# Side-chain preferences of a minibinder against an FeS cluster biogenesis protein

The starting design is a 70-residue minibinder that lays three helices against a bacterial FeS cluster biogenesis domain-containing protein. All structures and binding outcomes described here are computed predictions, and none has been measured.

Target sequence: MNITFTPSAQERINQLRGEVSGQLHLYYDTEGCGCGNSGIFSIRLVDEATPEDMTIDSNVGPVLVKRWSSHFLDQDMTLDYNAEKKALILKSDGQYFNTNVLVTDQTGCVLTVRS

Starting binder: DPLEPFMSPSMRELYRIFKRIFNLIARLHGREPPSDRVIYRQALYWYRRDPERAFERARRVIARLEREAQ

Predicted complex (target, then binder):
């Protein structure tokens, strides 16, 4: 299982996270914390992996995911960035998992560009 | 199931597929499934965006899980 981050997606994630530490976790939100994100994947910055996590290979290092949620994913995926819509896109060949992937801290608070 | 009377026939079908998906996942991983309310919200999220694609994805996922459970 692999995720390729496009150069523009990498830049956008670095911009959003700033100096916030942690590993990237491809998080399947079942709790619906804020904004009704239930049933979609987001990127969450987490301090530590848990025993329920597995890693997904990527060109930016290992990405965490809960083993149970991996059943919703494909073997080869891309995280891309649409600069016109300012939206990160998680997709695979012939499928979009989320066309507006949020990047959050460990508690699920959305990270925004400092201005 | 107290949630089903409030759903259209199409939404009810997707919700039932999602219940089976989460129960299979729970069995494979030795865990408790999420509550029916959580499962409903997951199914509703996909259904609202694109019902036909939601069914296609859900049927693909359940077929894969059923093969892994054998």
């Amino acid at each position: 299982m692999n995720i390729t981050f496009t150069p523009s997606a990498q830049e956008r994630i670095n911009q959003l996270r700033g100096e916030v530490s942690g590993q990237l976790h491809l998080y399947y939100d079942t709790e619906g914390c804020g904004c009704g994100n239930s049933g979609i994947f987001s990127i969450r910055l987490v301090d530590e992996a848990t025993p329920e996590d597995m890693t997904i290979d990527s060109n930016v290092g290992p990405v965490l995911v809960k083993r149970w949620s991996s059943h919703f994913l494909d073997q080869d995926m891309t995280l891309d960035y649409n600069a016109e819509k300012k939206a990160l896109i998680l997709k695979s060949d012939g499928q979009y998992f989320n066309t507006n992937v949020l990047v959050t801290d460990q508690t699920g608070c959305v990270l925004t560009v400092r201005s | 199931d107290p949630l089903e009377p409030f759903m259209s026939p199409s939404m009810r079908e997707l919700y039932r597929i999602f219940k089976r998906i989460f129960n299979l996942i729970a069995r494979l991983h030795g865990r408790e499934p999420p509550s029916d309310r959580v499962i409903y919200r997951q199914a509703l999220y996909w259904y609202r965006r694109d019902p036909e694609r939601a069914f296609e994805r859900a049927r693909r996922v359940i077929a894969r899980l059923e093969r892994e459970a054998q």

On binder helix 1, Ile21, Phe22, Ile25 and His29 cover a target helix bearing Arg67, Trp68, His71 and Phe72. On helix 2, Val38, Gln42, Tyr45 and Trp46 meet the strands and loops around target Tyr28 and Gly39. Helix 3 runs from target Gln95 and Phe97 back to the target helix.

Each round makes substitutions in the parent, the best design so far. Residues belong to the binder unless identified as the target's.

## The strand edge and the aromatic helix

Round 1 tests V38Q/Q42F. Val38 rests on target Thr30, while Gln42 hydrogen-bonds to target Tyr28 and Ser38 and the backbone of Asp29 and Gly39. The pair seems to leave predicted affinity about intact, and the parent is kept. Phe42 lies against target Tyr28 and Gly39 without hydrogen bonds, a loss that may be offset by ring packing or by the new bond from Gln38 to the target Thr30 backbone.

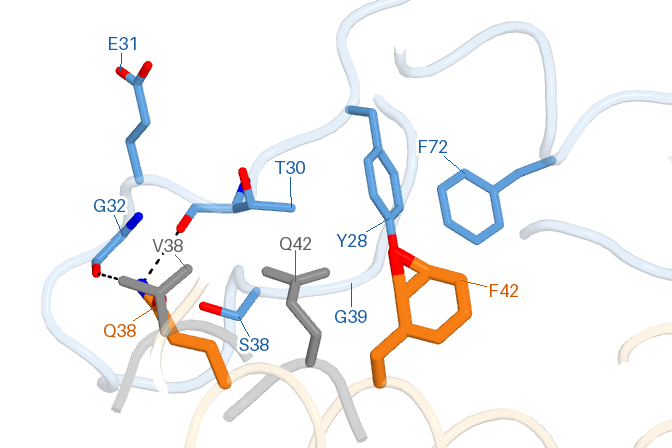
V38Q/Q42F near target Tyr28, Thr30 and Gly39, with old side chains gray, new ones orange and target residues blue. Dashes in these pictures mark polar contacts in a single prediction; the text goes by what most predictions agree on, which may be fewer bonds.

Round 2 evaluates Q42Y/R57K/E68D. Besides the polar network of Gln42, it alters Arg57, which contacts target Gln95 and Phe97, and Glu68, which grazes target His71. The result is a looser predicted binder than the parent. Tyr42 touches target Tyr28 and Phe72, Lys57 turns to target Asp74 and the Phe72 backbone, and Asp68 has no lasting partner. The lysine's salt bridge may not repay the hydrogen bonds given up.

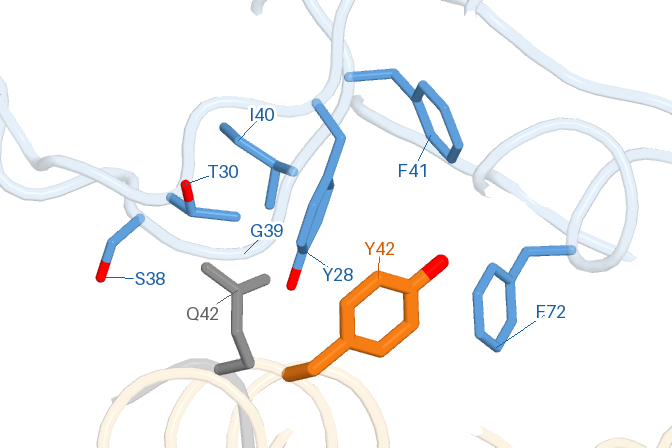
Q42Y among target Tyr28, Gly39 and Phe72.

Round 3 introduces R53Q/R64Y. Arg53 only brushes target Gly94 to Tyr96, and Arg64 bonds to the target Leu73 backbone. According to the prediction, the pair makes the binder far better at holding the target, and this variant becomes the parent. Tyr64 lies against target Arg67, Trp68 and His71, while Gln53 stays marginal. Phe18 also takes over from Ile21 and Phe22 on target Phe72. Added aromatic packing is a plausible contributor, although neither substitution is tested alone.

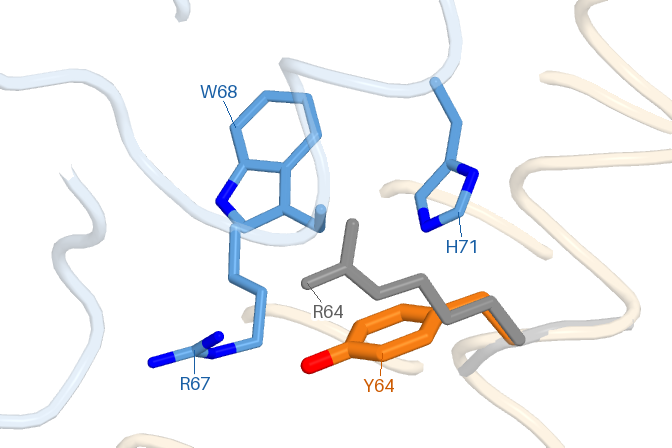
R64Y beside target Arg67, Trp68 and His71, with the old binder superimposed on the new pose.

## Around target Phe72 and Ile40

Round 4 combines F18L/Q42F/V61A. Phe18 and Val61 both touch target Phe72, and Gln42 now bonds to target Tyr28 and the Asp29 backbone. In this variant, modelled binding is far weaker than in the parent. No reliable complex emerges, so new contacts cannot be read. Since Phe42 is tolerated in round 1, albeit in another background, suspicion falls on the two smaller side chains.

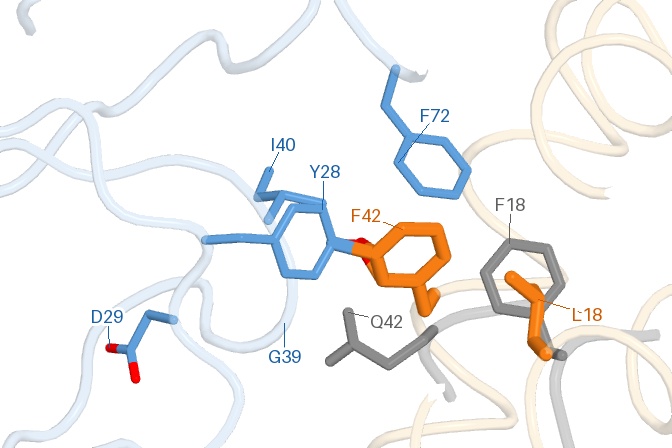
Q42F and F18L with target Tyr28, Ile40 and Phe72.

Round 5 makes I25Y/Q42W/W46D. Ile25 touches target Trp68, Gln42 bonds to target Tyr28, and Trp46 nestles among target Tyr28, Ile40, Phe41, Phe72 and Phe97. With these in place, the binder is expected to bind far worse. Its placement becomes uncertain. Putting a small carboxylate into so hydrophobic a site is a likely cost, and the two enlarged residues may add crowding.

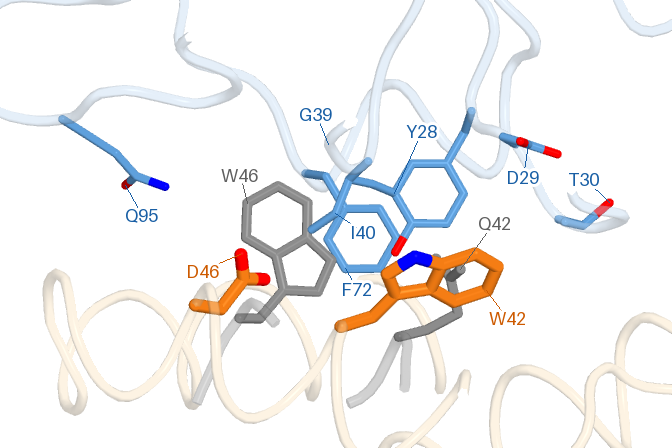
Q42W and W46D near target Tyr28, Ile40 and Phe72.

Round 6 turns to Y45S/R60L. Tyr45 covers target Gly39 and Ile40 and bonds to the target Phe97 backbone, while Arg60 bonds to the target His71 backbone. Computed affinity is greatly diminished relative to the parent. Ser45 reaches the target Ser38 backbone, Leu60 disengages, and the binder shifts so that Ile21, Phe22 and Ile25 replace Phe18 on target Phe72. Lost packing at 45 and a lost polar anchor at 60 could both contribute.

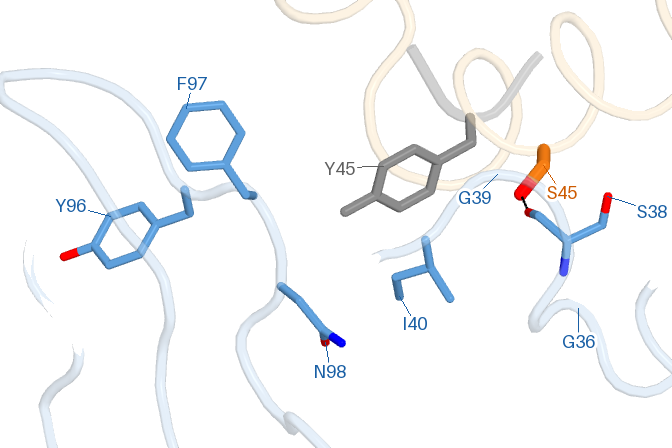
Y45S beside target Ser38, Ile40 and Phe97.

Round 7 applies F18M/Y45F/Y64L to rings that meet target Phe72, Ile40 and Trp68, respectively. The set seems to diminish predicted affinity sharply. Met18 scarcely reaches target Phe72, and Leu64 leaves the interface. Phe45 contacts target Ile40, Phe97 and Asn98 but lacks the hydroxyl for the backbone bond. These losses probably accumulate.

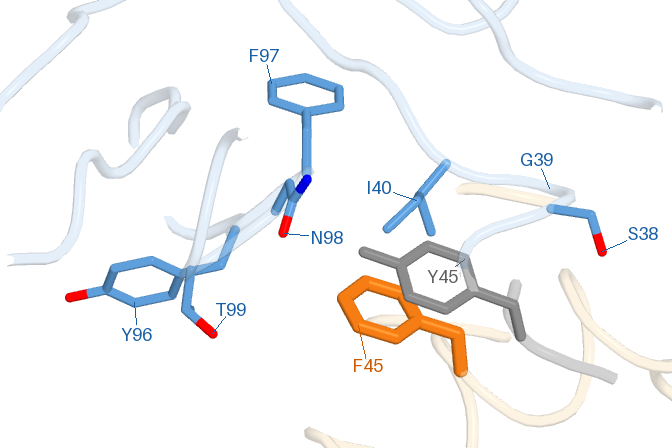
Y45F with target Ile40, Phe97 and Asn98.

## Along the target helix and Asp74

Round 8 evaluates I25V/R57M/L65E. Ile25 and Leu65 touch target Trp68, while Arg57 forms a salt bridge with target Asp74 and bonds to target Gln95 and the Phe72 backbone. The result is a far looser predicted binder than the parent, with no dependable docking geometry. Methionine cannot reproduce those polar interactions, and glutamate probably suits the indole surface poorly.

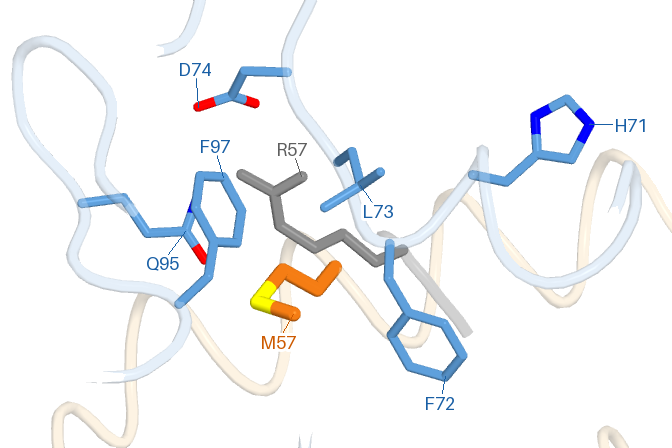
R57M near target Phe72, Asp74 and Gln95.

Round 9 introduces F18R/L65R, replacing side chains that lean on target Phe72 and Trp68, respectively. According to the prediction, this makes the binder far worse at holding the target. The complex is too uncertain to inspect, but burying charge at hydrophobic contacts is a likely penalty.

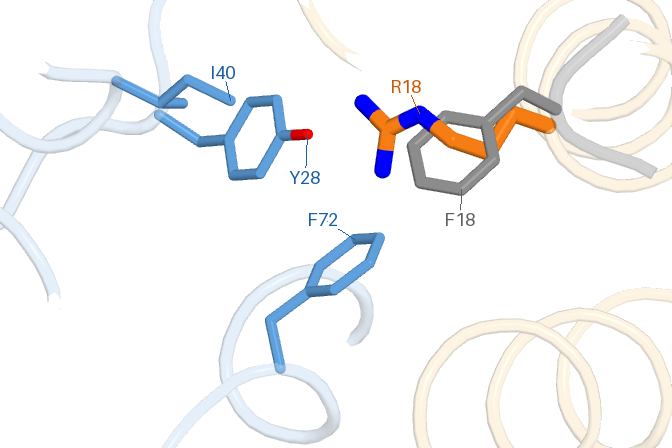
F18R near target Tyr28, Ile40 and Phe72, with the variant superimposed on the parent's pose.

Round 10 tests R57Y/R60K. Arg57 links target Asp74, Gln95 and Phe72, and Arg60 holds the target His71 backbone. In this variant, modelled binding is weaker than in the parent. Tyr57 still touches target Phe72 and hydrogen-bonds to target Asp74, whereas Lys60 only skims target His71. Arginine's combination of charge and branching hydrogen-bond donors may be hard to replace here.

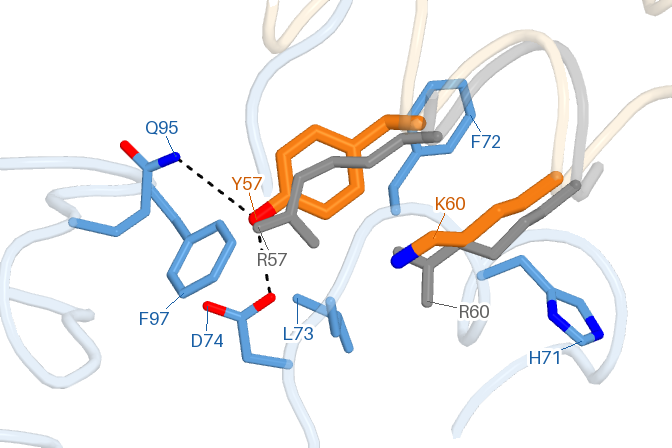
R57Y/R60K alongside target His71, Phe72 and Asp74.

## From target Thr30 across to Trp68

Round 11 makes Q42N/E68L. Gln42 bonds to target Tyr28 and the Asp29 backbone, and Glu68 has no stable partner. With both in place, the binder is expected to bind better, and it becomes the parent. Asn42 keeps the bond to target Tyr28 and moves its backbone bond to target Thr30, against which Val38 now settles. Leu68 remains outside the interface, so the shorter amide is the more visible explanation, though an indirect effect of leucine is possible.

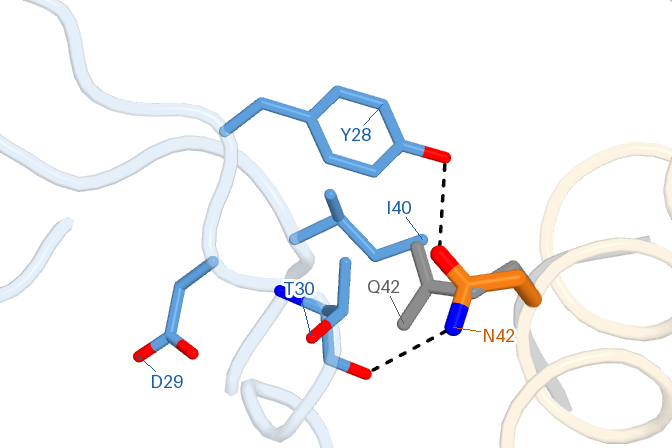
Q42N beside target Tyr28, Asp29 and Thr30.

Round 12 examines N42W/Y45F. Asn42 bonds to target Tyr28 and Thr30, and Tyr45 to the target Phe97 backbone. Computed affinity falls far below the parent's. Trp42 rests on target Asp29, Thr30 and Ile40, and Phe45 on target Ile40 and Phe97, but neither forms a hydrogen bond and Val38 loses contact. A new salt bridge from Arg31 to target Glu31 apparently cannot compensate.

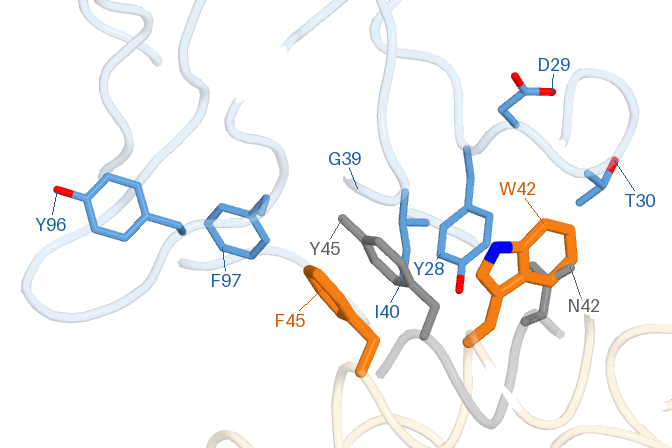
N42W/Y45F among target Tyr28, Thr30, Ile40 and Phe97.

Round 13 applies V38Q/V61I. Val38 touches target Thr30 and Glu31, and Val61 touches target His71 and Phe72. The pair seems to reduce predicted affinity greatly. Gln38 retains only target Glu31, Ile61 adds target Trp68, and Arg57 slips off target Phe97. These modest changes do not explain so large a drop.

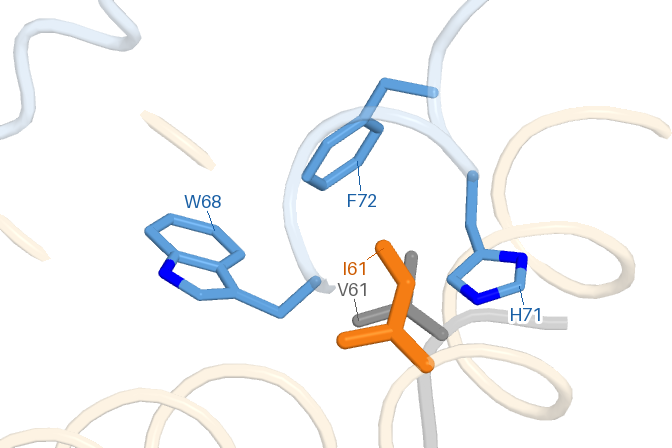
V61I against target Trp68, His71 and Phe72.

Round 14 evaluates F18W/N42T/Q53T. Phe18 sits on target Phe72, Asn42 bridges target Tyr28 and Thr30, and Gln53 grazes target Gln95. The result is predicted to be a much looser binder than the parent, and it adopts no trustworthy orientation. Tryptophan may crowd its site, or threonine may fail to reach the amide's partners.

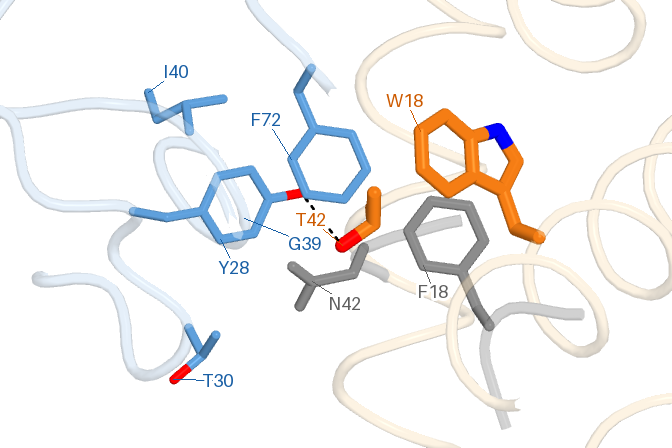
N42T and F18W near target Tyr28, Thr30 and Phe72.

Round 15 introduces N42S/V61Y, changing the same bridging asparagine and the valine against target His71 and Phe72. According to the prediction, the binder becomes far worse at holding the target. No credible arrangement is obtained. Together with rounds 4 and 13, this suggests that position 61 prefers valine's size, although it never changes alone.

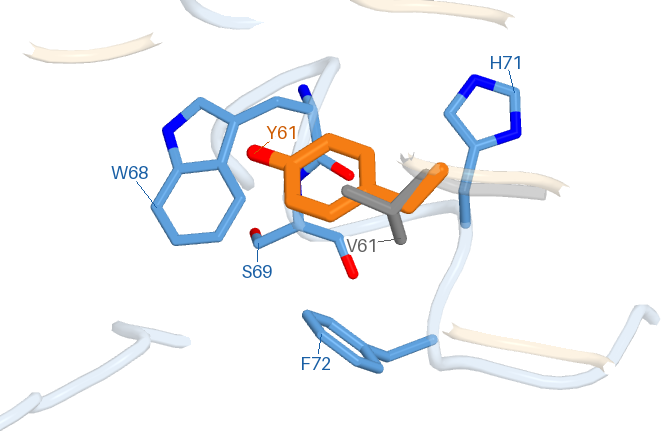
V61Y near target Trp68, His71 and Phe72, with the variant superimposed on the parent's pose.

Round 16 combines I25V/N42I/L65F. Ile25 and Leu65 contact target Trp68, and Asn42 bonds to target Tyr28 and Thr30. In this variant, the modelled association is weaker than in the parent. Val25 and Phe65 both keep target Trp68, while Ile42 touches the asparagine's partners without bonding to them. The missing hydrogen bonds, along with Val38 lifting away, are the likeliest cause.

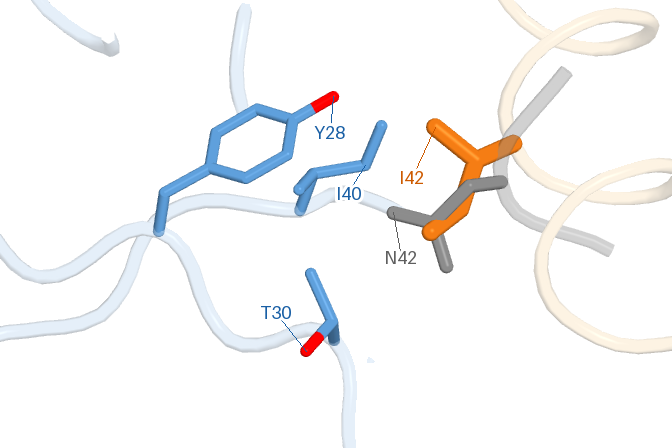
N42I beside target Tyr28, Thr30 and Ile40.

## The target Ser38 loop and the helix 3 flank

Round 17 makes F22Q/Y45Q/R60V. Phe22 contacts target Tyr28, Thr30 and Trp68, Tyr45 covers target Gly39 and Ile40, and Arg60 lightly meets target His71, Leu73 and Asp74. With these in place, the binder is expected to bind far worse. Its position cannot be assigned with confidence, plausibly because flexible amides replace well-packed rings.

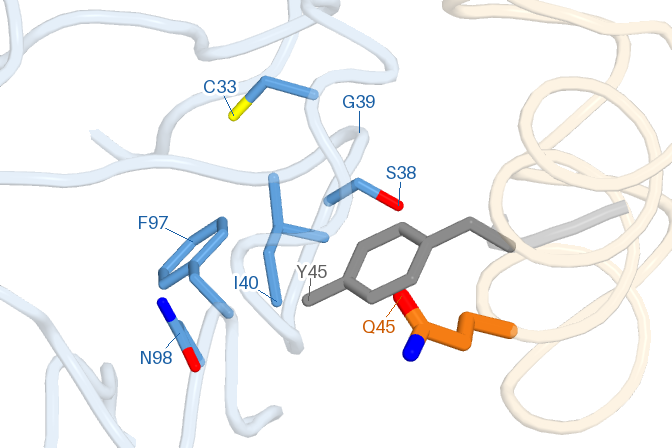
Y45Q near target Ser38, Gly39 and Ile40.

Round 18 tests Y45T/E56R/Y64R. Tyr45 spans target Gly39, Ile40 and Phe97, Glu56 has no persistent contact, and Tyr64 lies on target Arg67, Trp68 and His71. Computed affinity improves over the parent, and the variant is carried forward. Thr45 packs against target Ser38 and bonds to its backbone, Arg56 just reaches target Gly94, and Arg64 regains the target Leu73 backbone.

The binder shifts, bringing Ile21, Phe22 and Ile25 onto target Phe72 in place of Phe18. Round 6 shows a similar shift with the opposite outcome. The difference may lie in threonine's extra packing or in the arginines at 56, 60 and 64, but no variant separates these.

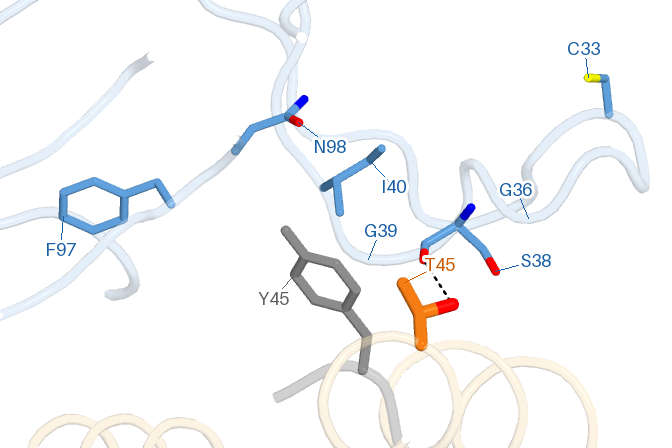
Y45T beside target Ser38, Gly39 and Ile40.

## The interface as a whole

The best design comes from round 18 and carries Q42N/Y45T/R53Q/E56R/E68L, with position 64 back at arginine. It is predicted to bind far better than the start, through a confidently modelled interface.

Final binder: DPLEPFMSPSMRELYRIFKRIFNLIARLHGREPPSDRVIYRNALTWYRRDPEQAFRRARRVIARLERLAQ

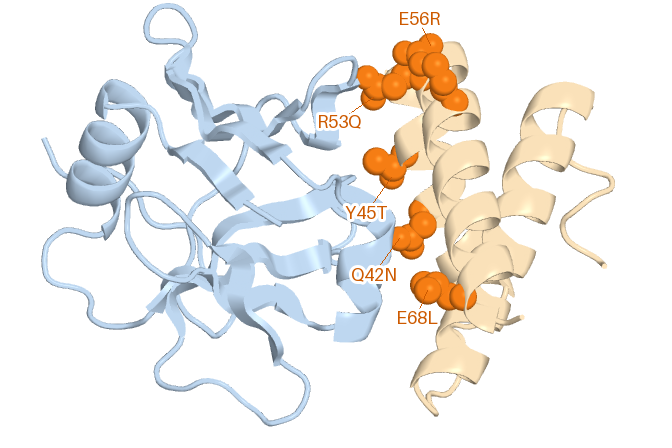
The final complex, with the target pale blue, the binder pale orange and side chains that differ from the start as orange spheres.

The predictions favor a hydrophobic cover over target Trp68, His71 and Phe72, supplied by binder Ile21, Phe22, Ile25, Trp46, Val61 and Leu65. Variants that put charge into this patch or resize Val61 all rank lower, as do those replacing Phe18 while it touches the target, though always alongside other substitutions.

Around that patch they favor hydrogen bonding. Position 42 does best as a short amide addressing target Tyr28 and nearby backbone, with Val38 packed beside it. Gln53 meets target Gln95 and Tyr96, while Arg57, Arg60 and Arg64 engage target Gln95, Asp74 and the Leu73 backbone, respectively.

Positions 45 and 64 appear to depend on the pose, with tyrosines serving in one and threonine and arginine in the other. On these predictions, a designer should keep the hydrophobic center closely fitted and avoid giving up hydrogen-bonding side chains at 42, 45, 57 and 60 for packing alone.